Minibinder variants against a Bdellovibrionota PD(D/E)XK endonuclease domain-containing protein

Target sequence: MKIESELTLTKVPYKKLSGKAKETYNFQKVSAMLVDYGFATNWLNVDFESADFIAAHFNGVDIIKVQLKSRITISKKYMGKGKDIYICFPLGDSFCLVSHNKLVQYIGKATDWLKSYSWRKNNGYSAAQPSKKLKELLAKHLL

Starting binder, 65 residues: MRRYKVTFKIETEDGDYEDSFTVDEEDLPEFLAIVKKHGVKEAAKYFMGHVEDAESITSSVRLVE

In silico complex, binder last:
């Protein structure tokens, strides 16, 4: 038997990855990007205020709680008193990082999603793509 | 109470997407009536908001465990 030592590398489309693989992939990419903005990231192994990870700025002052999503997502469970949670999701060739409160405001301005059955009855909304108008509002929040 | 998953297959100039929502059994007839009277795109707008860029849209419904 002859064993080849060379590994053949074939790219796999993101959409073909498992949910866990997508989450890991996205966290790795976002964490690398956030270093360019001065943030260190720590993935949370336990539920902490609904966050998936914490991003802490090297300045020692700015700390944010982040929910990592595979697509644009809002939920009534992130609404409430206290500090806002940030939502992070793939958008275009990058990631959008925006506070949940601001995201809901943009969605209310740009779409009818807050009038939807999903928002009213399921207390949340998620979509494969933002609308064109919503993408324009989110452009300044791209990493 | 029984719940159904409604899945939309949305074809756009930029690619194909799927979106879904869960509807309670008691609300499923309203969804189906809108599809019959006004088409899948209008039902999607009513239940999920809008699908502005869709060139075509189809739906499927299945029971959720």
């Amino acid at each position: 038997m002859k064993i080849e030592s060379e590994l053949t590398l074939t790219k796999v489309p993101y959409k073909k990855l498992s949910g866990k693989a997508k989450e890991t992939y996205n966290f790795q990419k976002v964490s690398a990007m956030l270093v360019d903005y001065g943030f260190a990231t720590n993935w949370l192994n336990v539920d902490f205020e609904s966050a998936d990870f914490i991003a802490a700025h090297f300045n020692g002052v700015d700390i944010i709680k982040v929910q990592l999503k595979s697509r644009i997502t809002i939920s009534k469970k992130y609404m409430g008193k206290g500090k806002d949670i940030y939502i992070c999701f793939p958008l275009g060739d990058s990631f959008c990082l925006v506070s949940h409160n601001k995201l809901v405001q943009y969605i209310g301005k740009a779409t009818d999603w807050l009038k939807s059955y999903s928002w009213r009855k399921n207390n949340g909304y998620s979509a494969a793509q933002p609308s064109k108008k919503l993408k324009e509002l989110l452009a300044k929040h791209l990493l | 109470m029984r719940r159904y998953k409604v899945t939309f297959k949305i074809e756009t100039e930029d690619g194909d997407y799927e979106d879904s929502f869960t509807v309670d059994e008691e609300d499923l007839p309203e969804f189906l009536a809108i599809v019959k009277k006004h088409g899948v795109k209008e039902a999607a707008k009513y239940f999920m908001g809008h699908v502005e860029d869709a060139e075509s849209i189809t739906s499927s419904v299945r029971l959720v465990e």

The site on this PD(D/E)XK protein includes a helix carrying Tyr117, a strand from Tyr125 to Ala127, and loop residues such as Arg71 and Ala128. The binder meets it mainly with its second strand and second helix. Binder Phe21, Val23, Asp27 and Phe47 gather around target Tyr117, binder Asp19 forms a salt bridge with target Arg71, and binder Met48 rests against target Tyr125.

All structures and effects described here come from computational prediction, and none from measurement. Each variant is compared with the parent sequence, meaning the best design up to that point.

1. The model suggests that mutating Phe47 to Arg lowers affinity for the target. In the binder's second helix, Phe47 lies against target Tyr117, and their backbones share a hydrogen bond. The variant cannot be placed reliably, so it is only an inference that a flexible, charged side chain substitutes poorly for the ring. Phe47 stays.

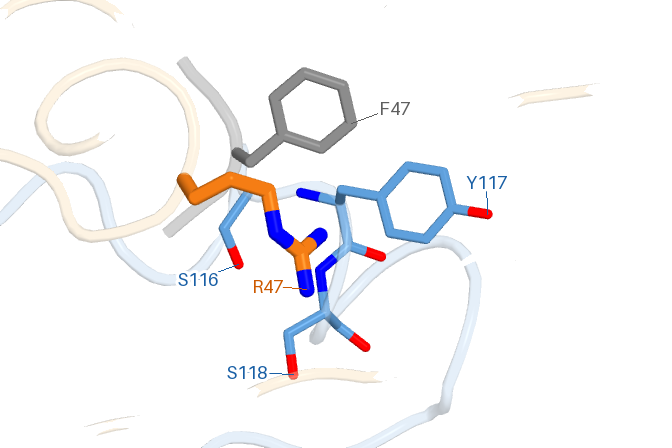
Phe47 to Arg, overlaid on the parent's pose, with the old side chain in gray, the new one in orange and target Ser116, Tyr117 and Ser118 in blue. Here and below, any dashes link polar atoms that lie close in one sampled model; the description keeps to bonds found in a majority of the models.

2. What Phe21 to Tyr and Phe47 to Tyr do together is reduce predicted binding. Both original rings contact target Tyr117, and the model finds no convincing arrangement once each gains a hydroxyl. An added hydroxyl may lack room or a hydrogen-bond partner, but this pair alone cannot show at which position. Neither mutation is kept.

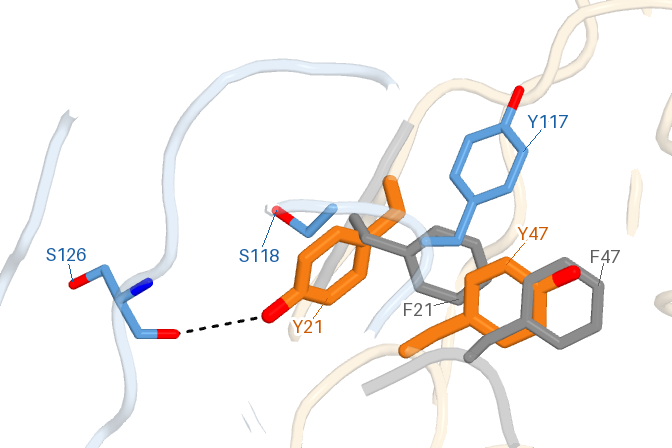
Phe21 to Tyr and Phe47 to Tyr, with target Tyr117, Ser118 and Ser126.

3. By the model's reckoning, the Asp53 to Tyr variant binds about as well as the parent sequence. This binder loop residue only grazes target Lys132 as aspartate and target Gln129 as tyrosine, which probably explains why such different side chains are tolerated. The parent sequence stands.

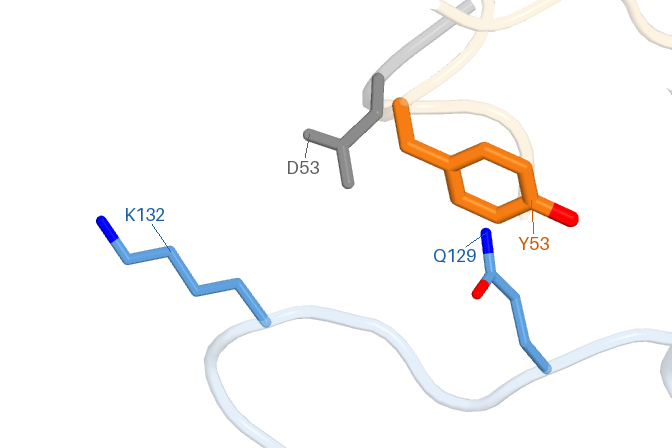
Asp53 to Tyr, with target Gln129 and Lys132.

4. Carrying Phe21 to Val, the binder is predicted to bind far more strongly than the parent sequence. Valine, in the second strand, keeps the contact with target Tyr117 and adds one with Ser118. Binder Phe47 gains a backbone hydrogen bond to that serine, although Met48 stops resting against target Tyr125. Valine suits strands, and its smaller size may let the target helix settle closer. This variant becomes the parent sequence.

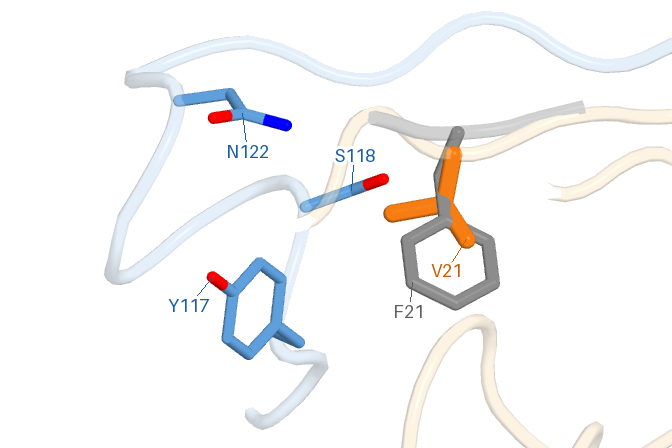
Phe21 to Val, with target Tyr117, Ser118 and Asn122.

5. Following Asp19 to Pro and Lys45 to Arg, the binder is expected to bind far more weakly. Asp19 pairs with target Arg71, touches Ala127 and hydrogen-bonds to the Ala128 backbone, while Lys45, in the second helix, only brushes target Asp112. The variant has no dependable pose. Proline removes a polar side chain and tends to disrupt strands, making it the likelier cause, though the two mutations are not separated. Both are dropped.

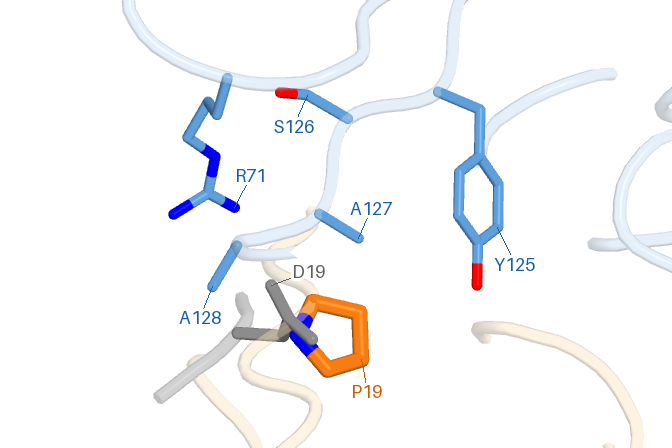
Asp19 to Pro, with target Arg71 and Tyr125 through Ala128.

6. The Glu18 to Arg variant shows essentially unchanged predicted binding. Glu18, in the second strand, has only marginal contact with target Arg71 and Ala128, and Arg18 makes a backbone hydrogen bond to Arg71. That bond needs no particular side chain, which may be why reversing the charge matters little. Glu18 is retained.

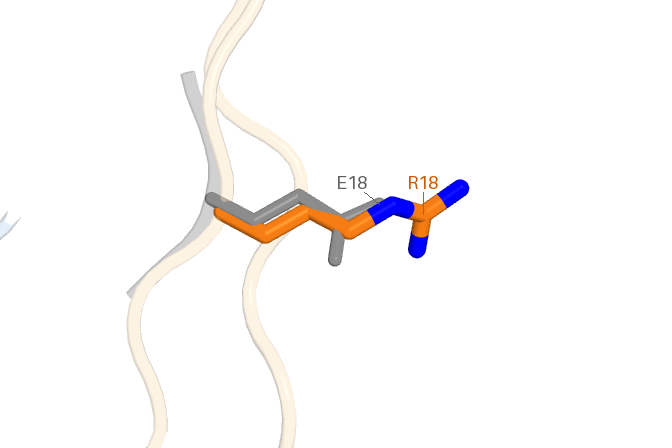
Glu18 to Arg, with no target residue near enough to be drawn.

7. The model suggests that Asp19 to Asn raises affinity for the target. The salt bridge to target Arg71 becomes a hydrogen bond, and the contacts with Ala127 and the Ala128 backbone persist. Binder Glu18 regains its backbone bond to target Arg71, and binder Met48 again lies against target Tyr125. A neutral amide may be easier to bury here than a carboxylate of the same size. Asn19 joins the parent sequence.

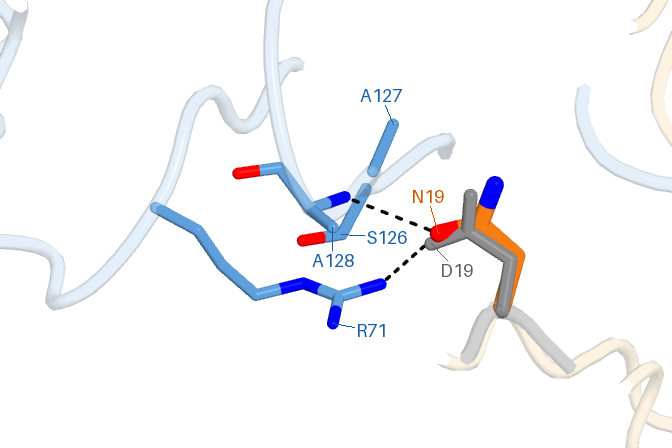
Asp19 to Asn, with target Arg71, Ser126, Ala127 and Ala128.

8. What Tyr46 to Trp does, basically, is cut predicted binding sharply. Tyr46, in the second helix, shares a backbone hydrogen bond with target Tyr117. Tryptophan keeps it, adds one to Ser118 and presses against target Asp112, Lys115 and Ser116, but the binder shifts. Despite new salt bridges elsewhere, binder Glu18 and Asn19 lose their bonds to target Arg71, and Tyr17 leaves target Ala128. The larger ring seems to gain its contacts at the expense of the binder's strand. Tyr46 stays.

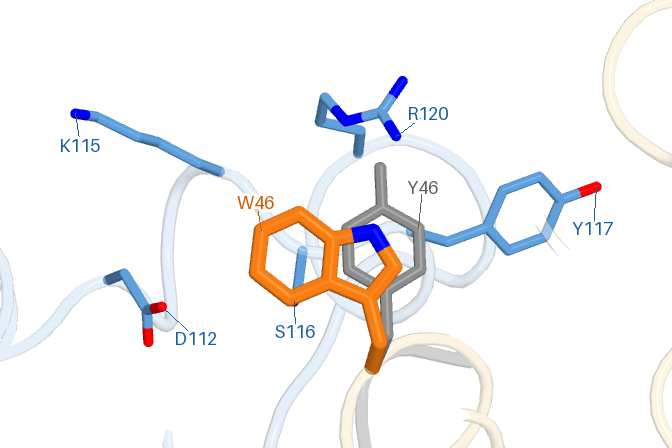
Tyr46 to Trp, with the parent overlaid on the new pose, beside target Asp112, Lys115, Ser116, Tyr117 and Arg120.

9. By the model's reckoning, the variant with Met48 to His and His50 to Gly is a stronger binder than the parent sequence. At the end of the second helix, His48 keeps methionine's contacts with target Tyr125 and also reaches Ala127. Its ring hydrogen-bonds to Tyr125 and the Ser126 backbone, and its own backbone bonds to Ser116. In the following loop, position 50 gives up a backbone bond to target Asp112, Gly49 gains one to target Trp113, and Glu52 and Asp53 lose contacts around target Ser131 and Lys132. The polar ring plausibly suits the target strand, but glycine may also help by freeing the loop, so neither takes sole credit. Both are carried forward.

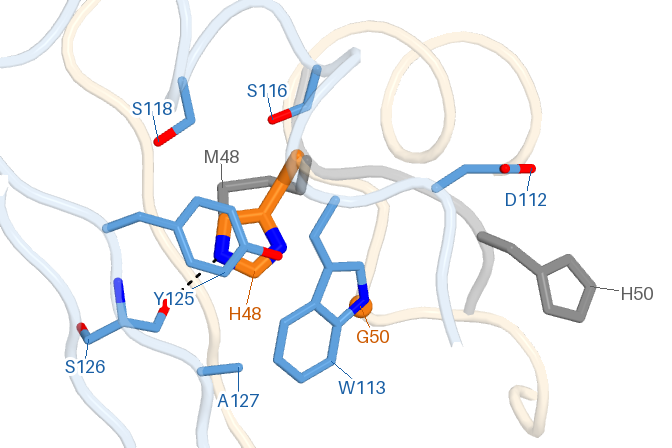
Met48 to His and His50 to Gly, with target Asp112, Trp113, Ser116, Ser118 and Tyr125 through Ala127.

10. Carrying Tyr46 to His, the binder is predicted to be little different from the parent sequence. Either residue makes the same backbone hydrogen bond with target Tyr117, and histidine, unlike tryptophan, is presumably small enough to leave the fit alone. The mutation is not adopted.

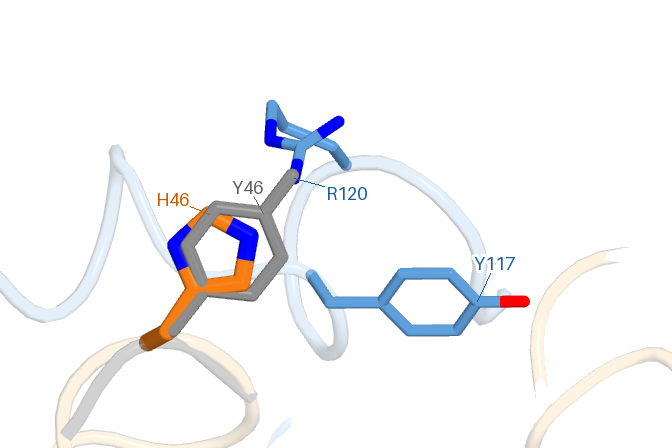
Tyr46 to His, with target Tyr117 and Arg120.

11. Following Glu52 to Gly, modelled binding is about as strong as before. This loop position loses a faint contact with target Trp113, and binder Gly49 loses its backbone bond to the same residue. Neither appears essential. Glu52 remains.

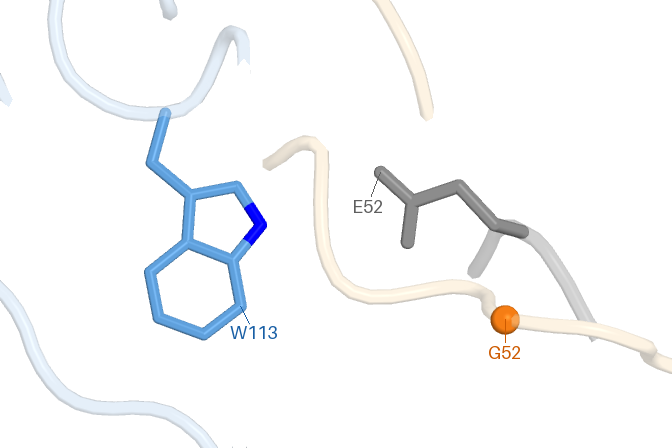
Glu52 to Gly, with target Trp113.

12. The variant with Glu18 to Gln and Gly49 to Leu shows greatly reduced predicted binding. Gln18 preserves the backbone bond to target Arg71. Leu49 lies against target Asp112 and Trp113, and its backbone bond moves from Trp113 to Tyr125, while binder His48 loses its hold on target Ser116 and Ala127. Since position 18 tolerates arginine, the likelier explanation is that leucine crowds its neighbour, though it is not tested alone. Both mutations are discarded.

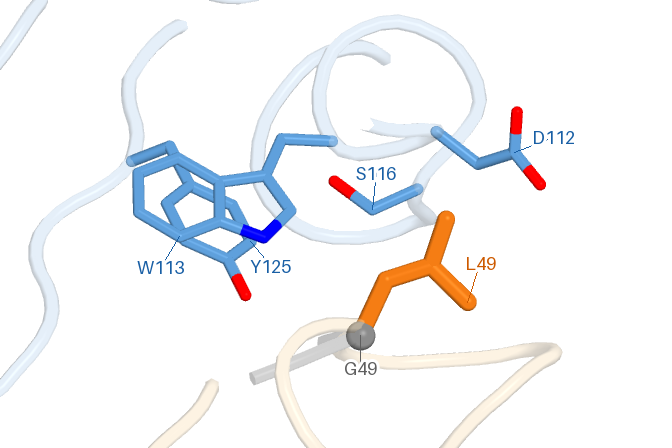
Gly49 to Leu, with target Asp112, Trp113, Ser116 and Tyr125.

13. The model suggests that Asp27 to Glu leaves affinity about where it is. From the binder's first helix, both acids touch and hydrogen-bond to target Tyr117, so the extra methylene seems to fit without adding anything. Asp27 stays.

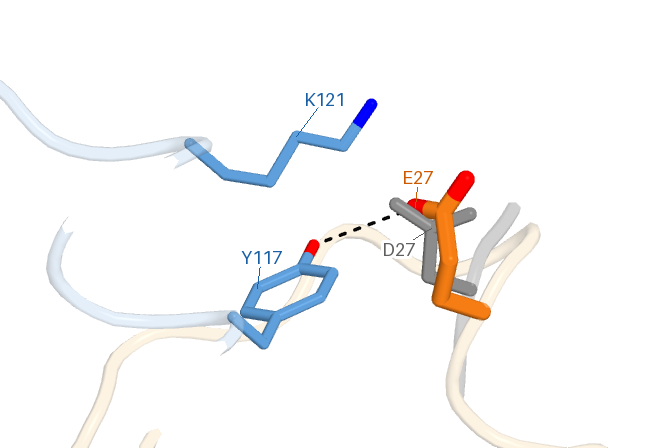
Asp27 to Glu, with target Tyr117 and Lys121.

14. What His48 to Ser does is weaken predicted binding. Serine merely skims target Ser118, losing histidine's contacts with Ser116 and Tyr125 through Ala127. The binder moves, its Asn19 parts from target Ala127 and Ala128, and its Gly49 loses the bond to target Trp113. Serine is polar but probably too short to reach the target strand. This supports a role for His48 itself, which is retained.

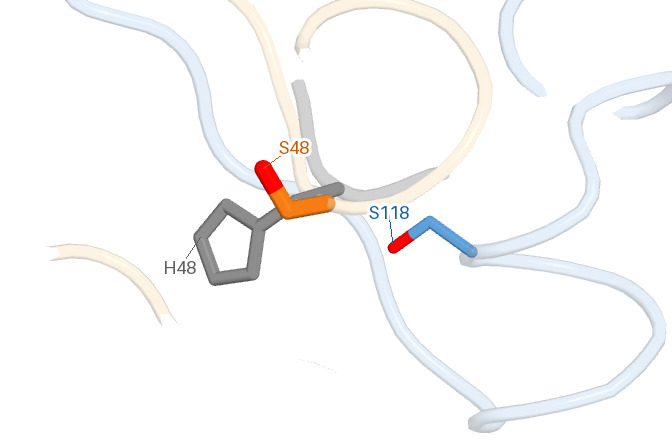
His48 to Ser, with the parent overlaid on the new pose, beside target Ser118.

15. By the model's reckoning, the variant with Asn19 to Lys and Asp24 to Met is a far weaker binder than the parent sequence. Met24 keeps the second strand's backbone bond to target Tyr117, but Lys19 finds no stable partner. The binder repositions, making new contacts elsewhere while Tyr17, Glu18 and Val21 lose theirs with target Ala128, Arg71 and Tyr117, respectively. A long, positive side chain near Arg71 is the more plausible cause, although Met24 may contribute. Neither is kept.

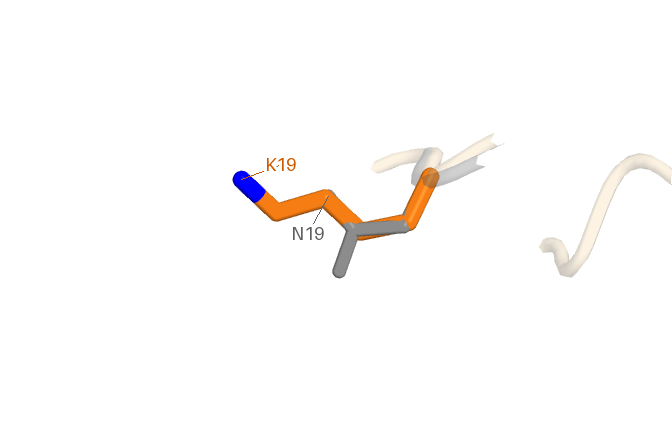
Asn19 to Lys, with the parent overlaid on the new pose and no target residue near enough to be drawn.

16. Carrying Phe47 to Tyr, the binder is expected to bind about as well as the parent sequence. Both rings rest against target Tyr117, and the backbone bond with Ser118 persists. This points toward Tyr21 as the problem in variant 2, though the surrounding sequence now differs. Phe47 stays.

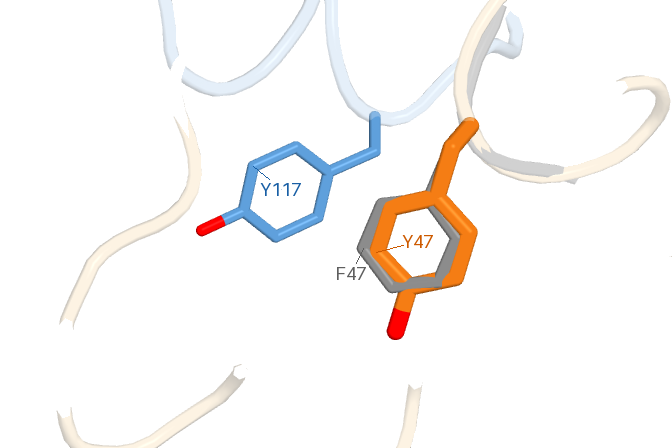
Phe47 to Tyr, with target Tyr117.

The best design overall combines Asp19 to Asn, Phe21 to Val, Met48 to His and His50 to Gly. Its interface is modelled with confidence, and it is predicted to bind far better than the starting binder.

Final sequence: MRRYKVTFKIETEDGDYENSVTVDEEDLPEFLAIVKKHGVKEAAKYFHGGVEDAESITSSVRLVE

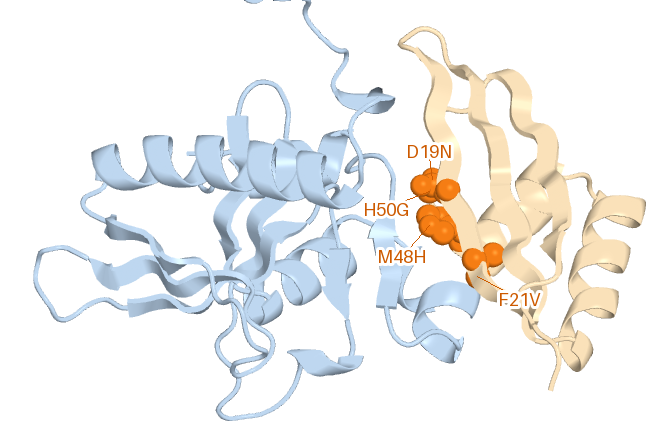
The final complex, with the target in pale blue, the binder in pale orange and the side chains that differ from the start as orange spheres.

The predictions favor a binder that holds both the target's Tyr117 helix and its Tyr125 to Ala128 stretch while staying in touch with Arg71. Around target Tyr117, they favor a compact hydrophobic valine at binder position 21, supported by Val23, Phe or Tyr at 47, and Asp or Glu at 27. Along the target strand, they favor side chains that both pack and hydrogen-bond: a neutral asparagine at 19 and a histidine at 48, followed by glycines at 49 and 50. Binder positions 18, 52 and 53 appear tolerant, and 46 accepts Tyr or His.

The predictions disfavor tryptophan at 46, arginine at 47, serine at 48 and a large ring at 21. Proline or lysine at 19 and leucine at 49 also look unfavorable, though that evidence comes from paired mutations. Added bulk that gains local contacts is not predicted to help when it disturbs those of Asn19 or His48.